How do you grip a protein surface that mixes oil with charge? This site has aromatic and aliphatic side chains that favor burial, right beside carboxylates and amides that need hydrogen-bond partners once water is displaced. It belongs to a Sphingopyxis protein containing a DNA mimic DMP19 C-terminal domain, and our sequence may cover just one domain.

Here is the target: MVEGRIETFIVSPSEANEPEHQSLCLWIGCYVDYALGESQGGYKTEELPPYAGHFYDLWTYHGEYKNGGHAQYAGNIPDPAAWARASQLLDHMGLFQYQQLLDDFIAFATLNEDMIEELTRSGQELEAIRSFYPFDDRFDALEKESGALHSHLHDWLLQQPWLTVDPALEPLTFNRLKQRVPPHPEQAKRYAANIRRRTAEMHGETIASFLRLRERFGRWGSR

We start from a helical minibinder of 93 residues: RRFSLDSFDPSFLLFQLFRLLNRLEDVFGIVVSDDALDALSEAFKSFTSLSGGELSERVEKVMEKFDDLDGDLSVRVVKEFLRIIQYVRRRRR

Modelled complex:
């Protein structure tokens, strides 16, 4: 056991054997998010298991796509480094058609930075949203032809030497997950050192993503 | 992508809410209470185990479990998010 590193993530058979192939992805995504949280685990990406950070970015792409398409991914995650890590994992997994689609998206988004900034500020620019529809159509076709991306991710996670399926473990809850990620020995020091930079970087993006989601769905209510 | 109720993924929304709660703590020091995490865990069980017709009723039961905790900001955030999911799912018929 190496201090200051996470070498394994532990799940129950309930997550590993779930027939819809989403529970395992959800819980590993939550493990990674909590581990990287400066006020939570305080770990750096390189202190996590190999490719766990890349998985987090690819799972995020999948979820943003499912709920709002590539336009939502571009607006909520305007982060070329995250896009690149998602592409790198697709390459590592041998999912080359998904990788080519994502790389075509990256090229398009890179050439259209002003449109991305507008989507980040407002998720309601219809002309901009429609410009991403061809990528969405390709994604839907790939899922029918090559299998759902979340199922490929589930199977890949089960092959990782750092994933432990504990037959005695009860199904995960968010409180149990929190208890299984000990803070990095330097967590408090890292948090204190980075609070000003952290505030500038995270202040708008995380809250803006929540508010955009609430705005998109809340308008259908009687508010 | 065109919004589609058939492609809507509640598991990812719960993941996003977990991320939001953690980022609120990172940025604003808003403590994510064990009660908020319990509400989130109950919502996840309800969403991943239900056929589509039961979701709205199950969301109401989860929210009722935490009715007396409206003084907890993180619980209120979770409950507001569950209302959004309930509204979206009612449109699925």
């Amino acid at each position: 056991m190496v201090e200051g590193r996470i070498e394994t993530f532990i799940v129950s058979p309930s997550e590993a054997n779930e027939p819809e192939h989403q529970s395992l992805c959800l819980w590993i995504g939550c493990y990674v998010d909590y581990a990287l949280g400066e006020s939570q685990g305080g770990y750096k990406t390189e202190e996590l298991p190999p490719y766990a950070g890349h998985f987090y970015d690819l799972w995020t792409y999948h979820g943003e796509y499912k709920n709002g398409g590539h336009a939502q991914y571009a607006g909520n995650i305007p982060d070329p480094a995250a896009w690149a890590r998602a592409s790198q994992l697709l390459d590592h997994m041998g999912l080359f058609q998904y990788q080519q689609l994502l790389d075509d998206f990256i090229a398009f988004a890179t050439l259209n930075e002003d449109m991305i900034e507008e989507l980040t500020r407002s998720g309601q620019e219809l002309e901009a949203i429609r410009s991403f529809y061809p990528f969405d159509d390709r994604f839907d076709a790939l899922e029918k032809e090559s299998g759902a991306l979340h199922s490929h991710l589930h199977d890949w996670l089960l092959q990782q030497p750092w994933l432990t399926v504990d037959p005695a473990l009860e199904p995960l809850t968010f409180n149990r997950l929190k208890q299984r990620v000990p803070p990095h020995p330097e967590q408090a020091k890292r948090y204190a050192a980075n609070i000003r930079r952290r505030t500038a970087e995270m202040h708008g993006e995380t809250i803006a993503s929540f508010l955009r989601l609430r705005e998109r769905f809340g308008r259908w209510g009687s508010r | 992508r065109r919004f589609s109720l058939d492609s809507f993924d509640p598991s990812f929304l719960l993941f996003q809410l977990f991320r939001l709660l953690n980022r609120l703590e990172d940025v604003f020091g808003i403590v994510v209470s064990d009660d908020a995490l319990d509400a989130l865990s109950e919502a996840f069980k309800s969403f991943t185990s239900l056929s589509g017709g039961e979701l709205s009723e199950r969301v109401e039961k989860v929210m009722e479990k935490f009715d007396d905790l409206d003084g907890d900001l993180s619980v209120r955030v979770v409950k507001e998010f569950l209302r959004i999911i309930q509204y979206v799912r009612r449109r699925r018929r």

None of these binders has been made or assayed, so every structure and binding effect is a prediction. We compare each variant with the parent sequence, the best design up to that point.

## Position 1

We begin with R1→Q, which is predicted to leave binding about the same. In the binder's opening loop, arginine makes a salt bridge to target D140 and hydrogen bonds to Y65 and D136. Glutamine keeps no steady contact. Those bonds look valuable, but at a presumably mobile, exposed terminus they may be worth little. We keep arginine.

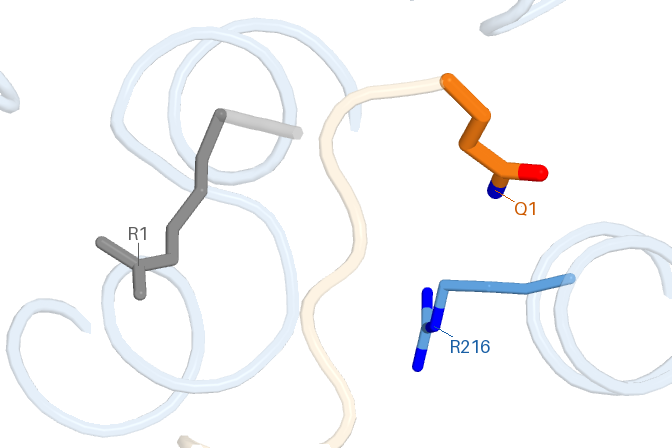
R1→Q near target R216, with the old binder laid onto the new pose, the old side chain gray, the new one orange and the target blue. In every panel, a dashed line is a polar contact in that particular model; the text goes by what most predictions agree on, which may be fewer bonds.

## Position 23

With R23→K, we expect no real change in binding. This helix 1 arginine pairs with target D33, hydrogen bonds to Q40 and rests against M202 and T206. Lysine retains only T206. Meanwhile, the binder's R19 picks up a salt bridge to D33, which may compensate. The parent sequence stands.

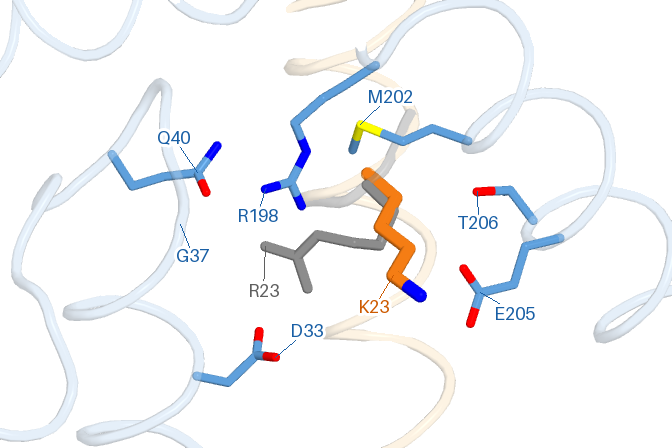
R23→K among target D33, Q40, M202 and T206.

## Positions 12, 13 and 18

The variant F12→Y + L13→V + F18→M is expected to be a weaker binder. All three sit in helix 1. In the parent sequence, F12 lies over target T60, G63 and E64, L13 grazes N67 and L213, and F18 meets C30, Y34 and F174. Losing that last ring could be costly, but the variant has no reliable pose and we cannot separate the replacements. We take none forward.

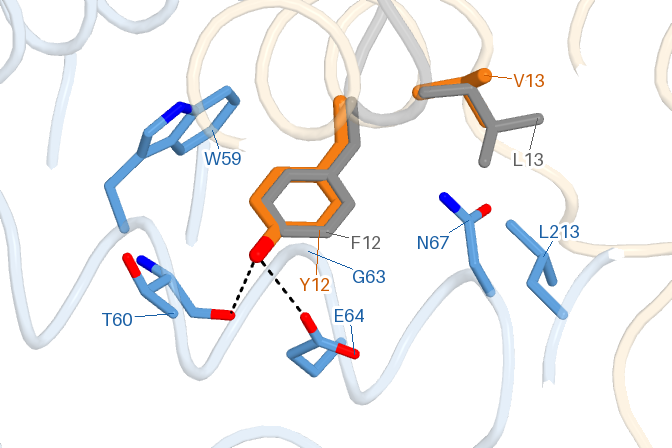
F12→Y and L13→V with target W59, T60, G63, E64, N67 and L213.

## Position 40

In helix 2, L40→Q is predicted to impair binding. Leucine sits against the ring of target F174, and a polar amide is probably a poor substitute there. The variant cannot be placed with confidence, so we infer this from the old contact alone. Leucine stays.

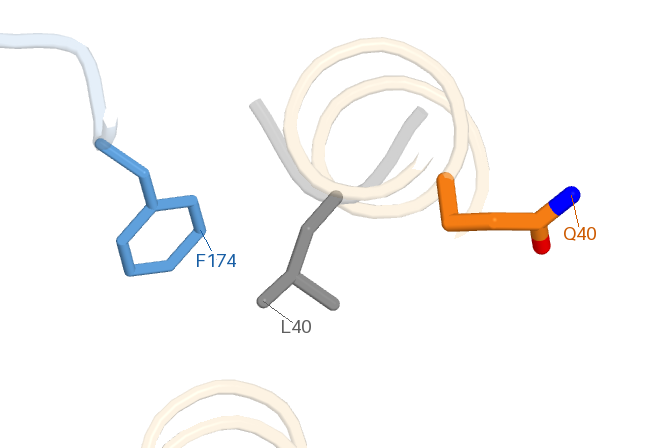
L40→Q beside target F174.

## Position 19

Now we reverse a charge with R19→E, and expect a weaker binder. From helix 1, arginine lies against target D33 and Y56 and hydrogen bonds to the tyrosine. Glutamate would put one negative charge beside another. Repulsion is plausible, although there is no trustworthy pose to show it. We retain R19.

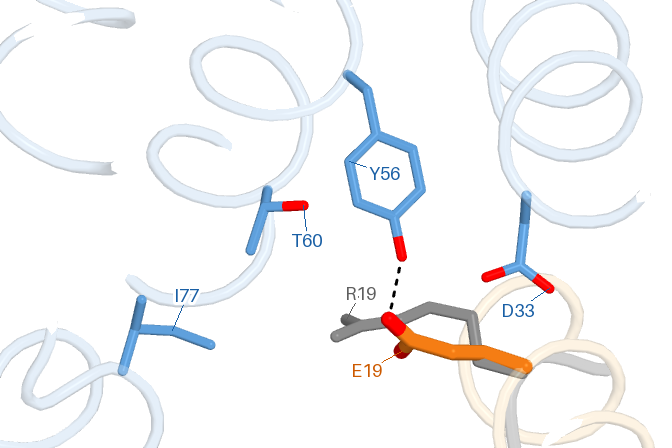
R19→E near target D33, Y56 and T60.

## Position 23 again

R23→A is predicted to make little difference. Alanine gives up the bonds to target D33 and Q40, touching only T206, and once more binder R19 forms a salt bridge to D33. Together with the lysine variant, this suggests that position 23 needs no charge while its neighbor can cover for it. The parent sequence is unchanged.

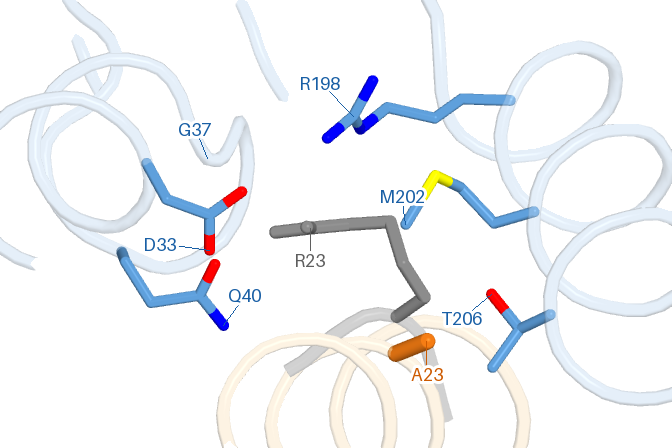
R23→A among target D33, Q40, M202 and T206.

## Position 14

L14→F is predicted to improve binding. This helix 1 leucine has no steady target contact, whereas phenylalanine just reaches target L26 and F174. The larger ring may fill space at the edge of that hydrophobic patch, though such light contact is only a partial explanation. This becomes our parent sequence.

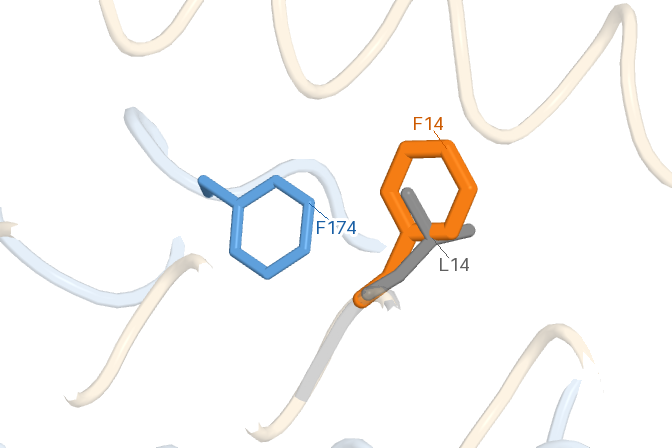
L14→F next to target F174.

## Position 41

With S41→F, we expect a much weaker binder. Serine in helix 2 nestles against target T173 and hydrogen bonds to the backbone of F174. Phenylalanine loses both contacts and lies against L26 and W27 instead. Binder D34 and L37 also lose contacts with target N175, and binder L40 with target F174, which suggests that the bulky ring unseats the helix. Serine remains.

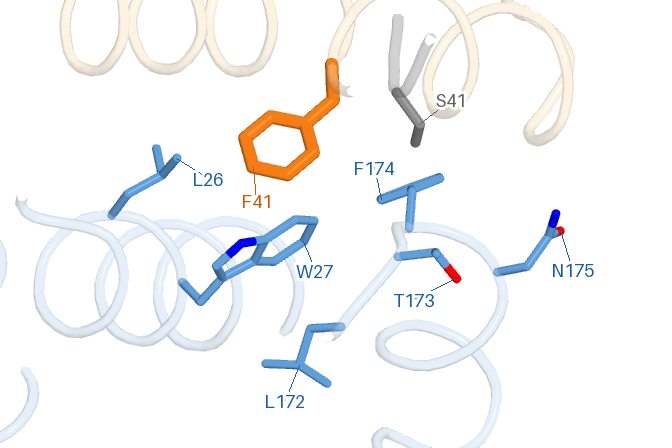
S41→F with target L26, W27 and L172 through N175.

## Positions 12, 44 and 88

F12→Y + F44→Y + V88→K is expected to give a stronger binder. Y12 preserves the ring's contacts with target W59, T60, G63 and E64, and adds a hydrogen bond to E64. In helix 2, Y44 meets target L26 and W27 just as phenylalanine does. In helix 4, valine skims target W220 and G221, while lysine skims F217 and G218.

The new hydrogen bond is a tempting explanation, but no variant isolates it. We do learn that Y12, also present in the earlier, weaker triple, can be accommodated. All three replacements go forward.

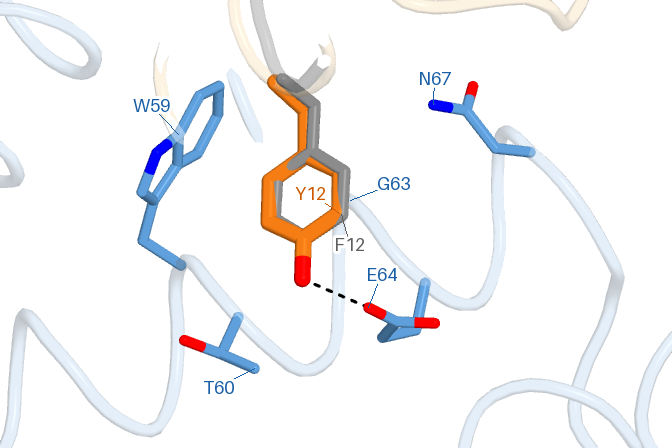
F12→Y against target W59, T60, G63 and E64.

## Position 26

Predicted binding hardly moves with D26→E. Aspartate in helix 1 hydrogen bonds to target S39, including its backbone. The longer glutamate bonds to the backbone of E38 and rests on S39. This target loop seems to accept either reach, and we stay with aspartate.

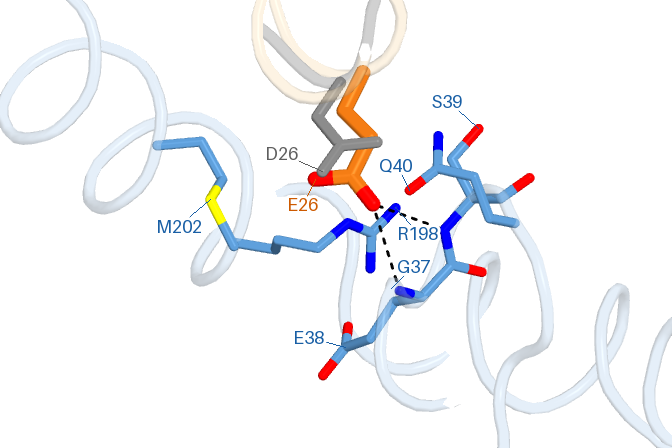
D26→E beside target E38, S39 and Q40.

## Position 37

L37→V is predicted to impair binding severely. Both side chains touch target F174, N175 and K178, but nearby, binder D34 loses its packing against N175 and its salt bridge to K178. Valine is shorter, branches close to the backbone and is less suited to helices, so it may disturb how helix 2 sits. We keep leucine.

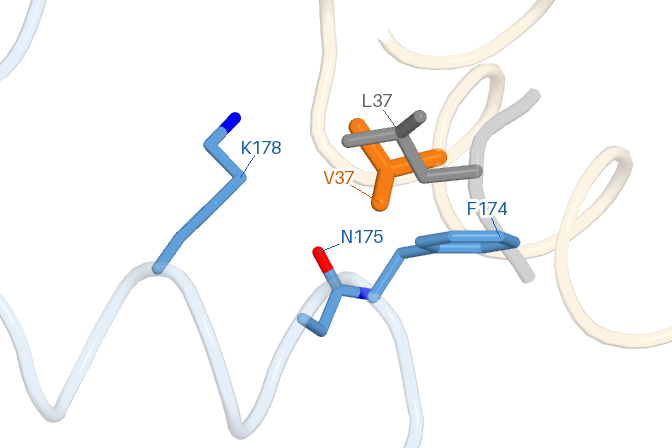
L37→V against target F174, N175 and K178.

## Position 14 again

Adding a hydroxyl with F14→Y is expected to give a weaker binder. Either ring brushes target L26 and F174, so the contacts do not explain the difference. Perhaps the hydroxyl sits in greasy surroundings without a partner. Phenylalanine holds its place.

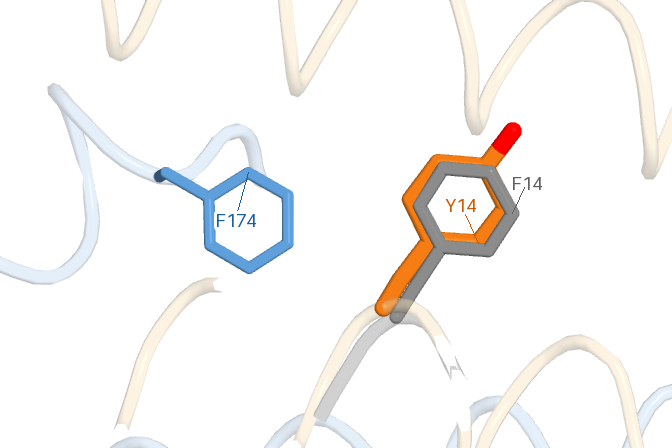
F14→Y next to target F174.

## Position 8

In the binder's opening loop, F8→W is predicted to improve binding. Both rings lie against target N67, and no new partner appears. The broader indole may cover that amide better, but the contacts leave the reason open. Tryptophan joins the parent sequence.

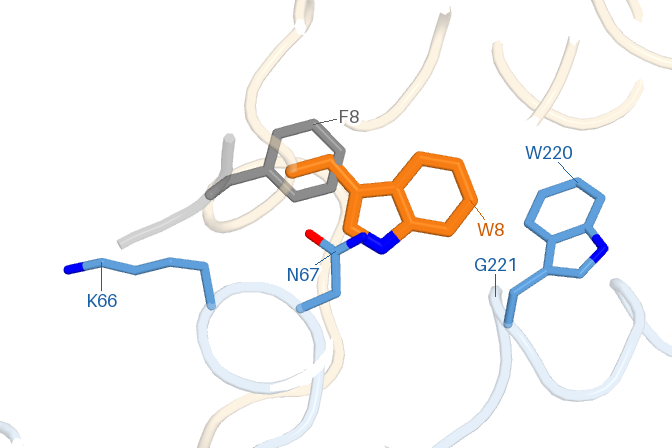
F8→W with target K66, N67, W220 and G221.

## Position 41 again

For S41→T, the prediction is a far weaker binder. Threonine still touches target T173 and still hydrogen bonds to the F174 backbone, yet the pose shifts, and binder K88 loses contact with target F217. Keeping the hydroxyl is therefore not enough. Taken with the phenylalanine variant, this suggests a spot too tight for even one extra methyl. We retain serine.

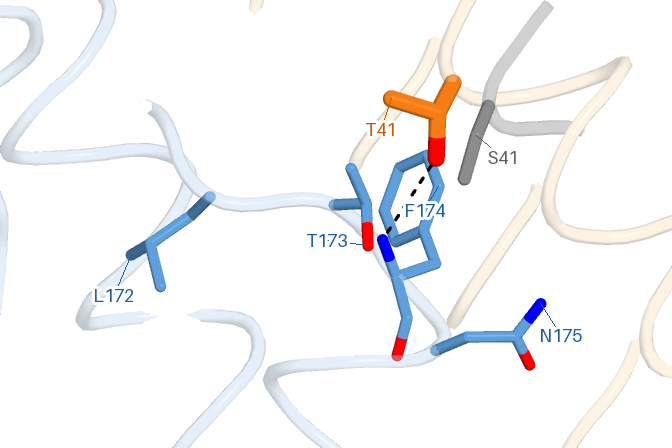
S41→T beside target L172, T173, F174 and N175.

## Position 81

F81→G is predicted to impair binding. In the parent sequence, this helix 4 ring rests on target W220, whereas glycine only grazes F217. The variant probably pays for lost aromatic packing, and glycine may also loosen the helix. F81 stays.

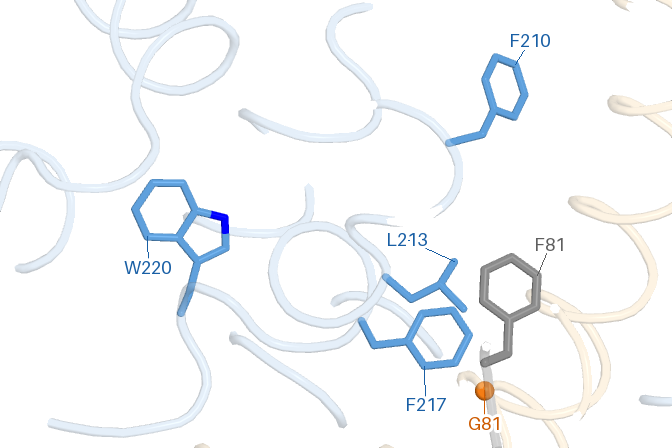
F81→G near target F210, L213, F217 and W220.

## The design and its lessons

Our best design carries F8→W + F12→Y + L14→F + F44→Y + V88→K. It has a confidently modelled interface and is expected to be a much stronger binder than the start.

Its sequence is: RRFSLDSWDPSYLFFQLFRLLNRLEDVFGIVVSDDALDALSEAYKSFTSLSGGELSERVEKVMEKFDDLDGDLSVRVVKEFLRIIQYKRRRRR

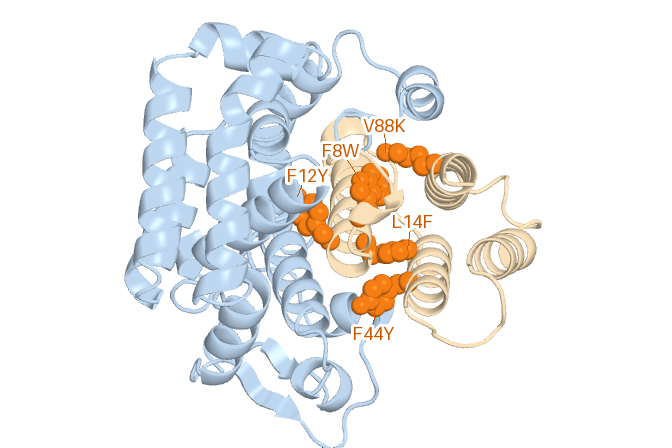
The final complex, with the target pale blue, the binder pale orange and side chains that differ from the start as orange spheres.

So what does this target want? The predictions favor an aromatic face on binder helix 1: Y12 over target W59 through E64, F15 against Y56 and W59, and F18 against Y34 and F174, though none of these is changed alone. They prefer phenylalanine to leucine or tyrosine at binder position 14, tryptophan at 8 against target N67, and a ring at 81 against target W220. Near target D33, they favor arginine at binder position 19, while positions 1, 23 and 26 tolerate the replacements tried.

The most demanding predicted fit is where binder helix 2 meets target T173 through K178. There the predictions favor leucine at 37, a hydrophobic side chain at 40 and a small serine at 41. They warn against acid at 19, glycine at 81, a polar amide at 40 and, above all, valine at 37 or added bulk at 41.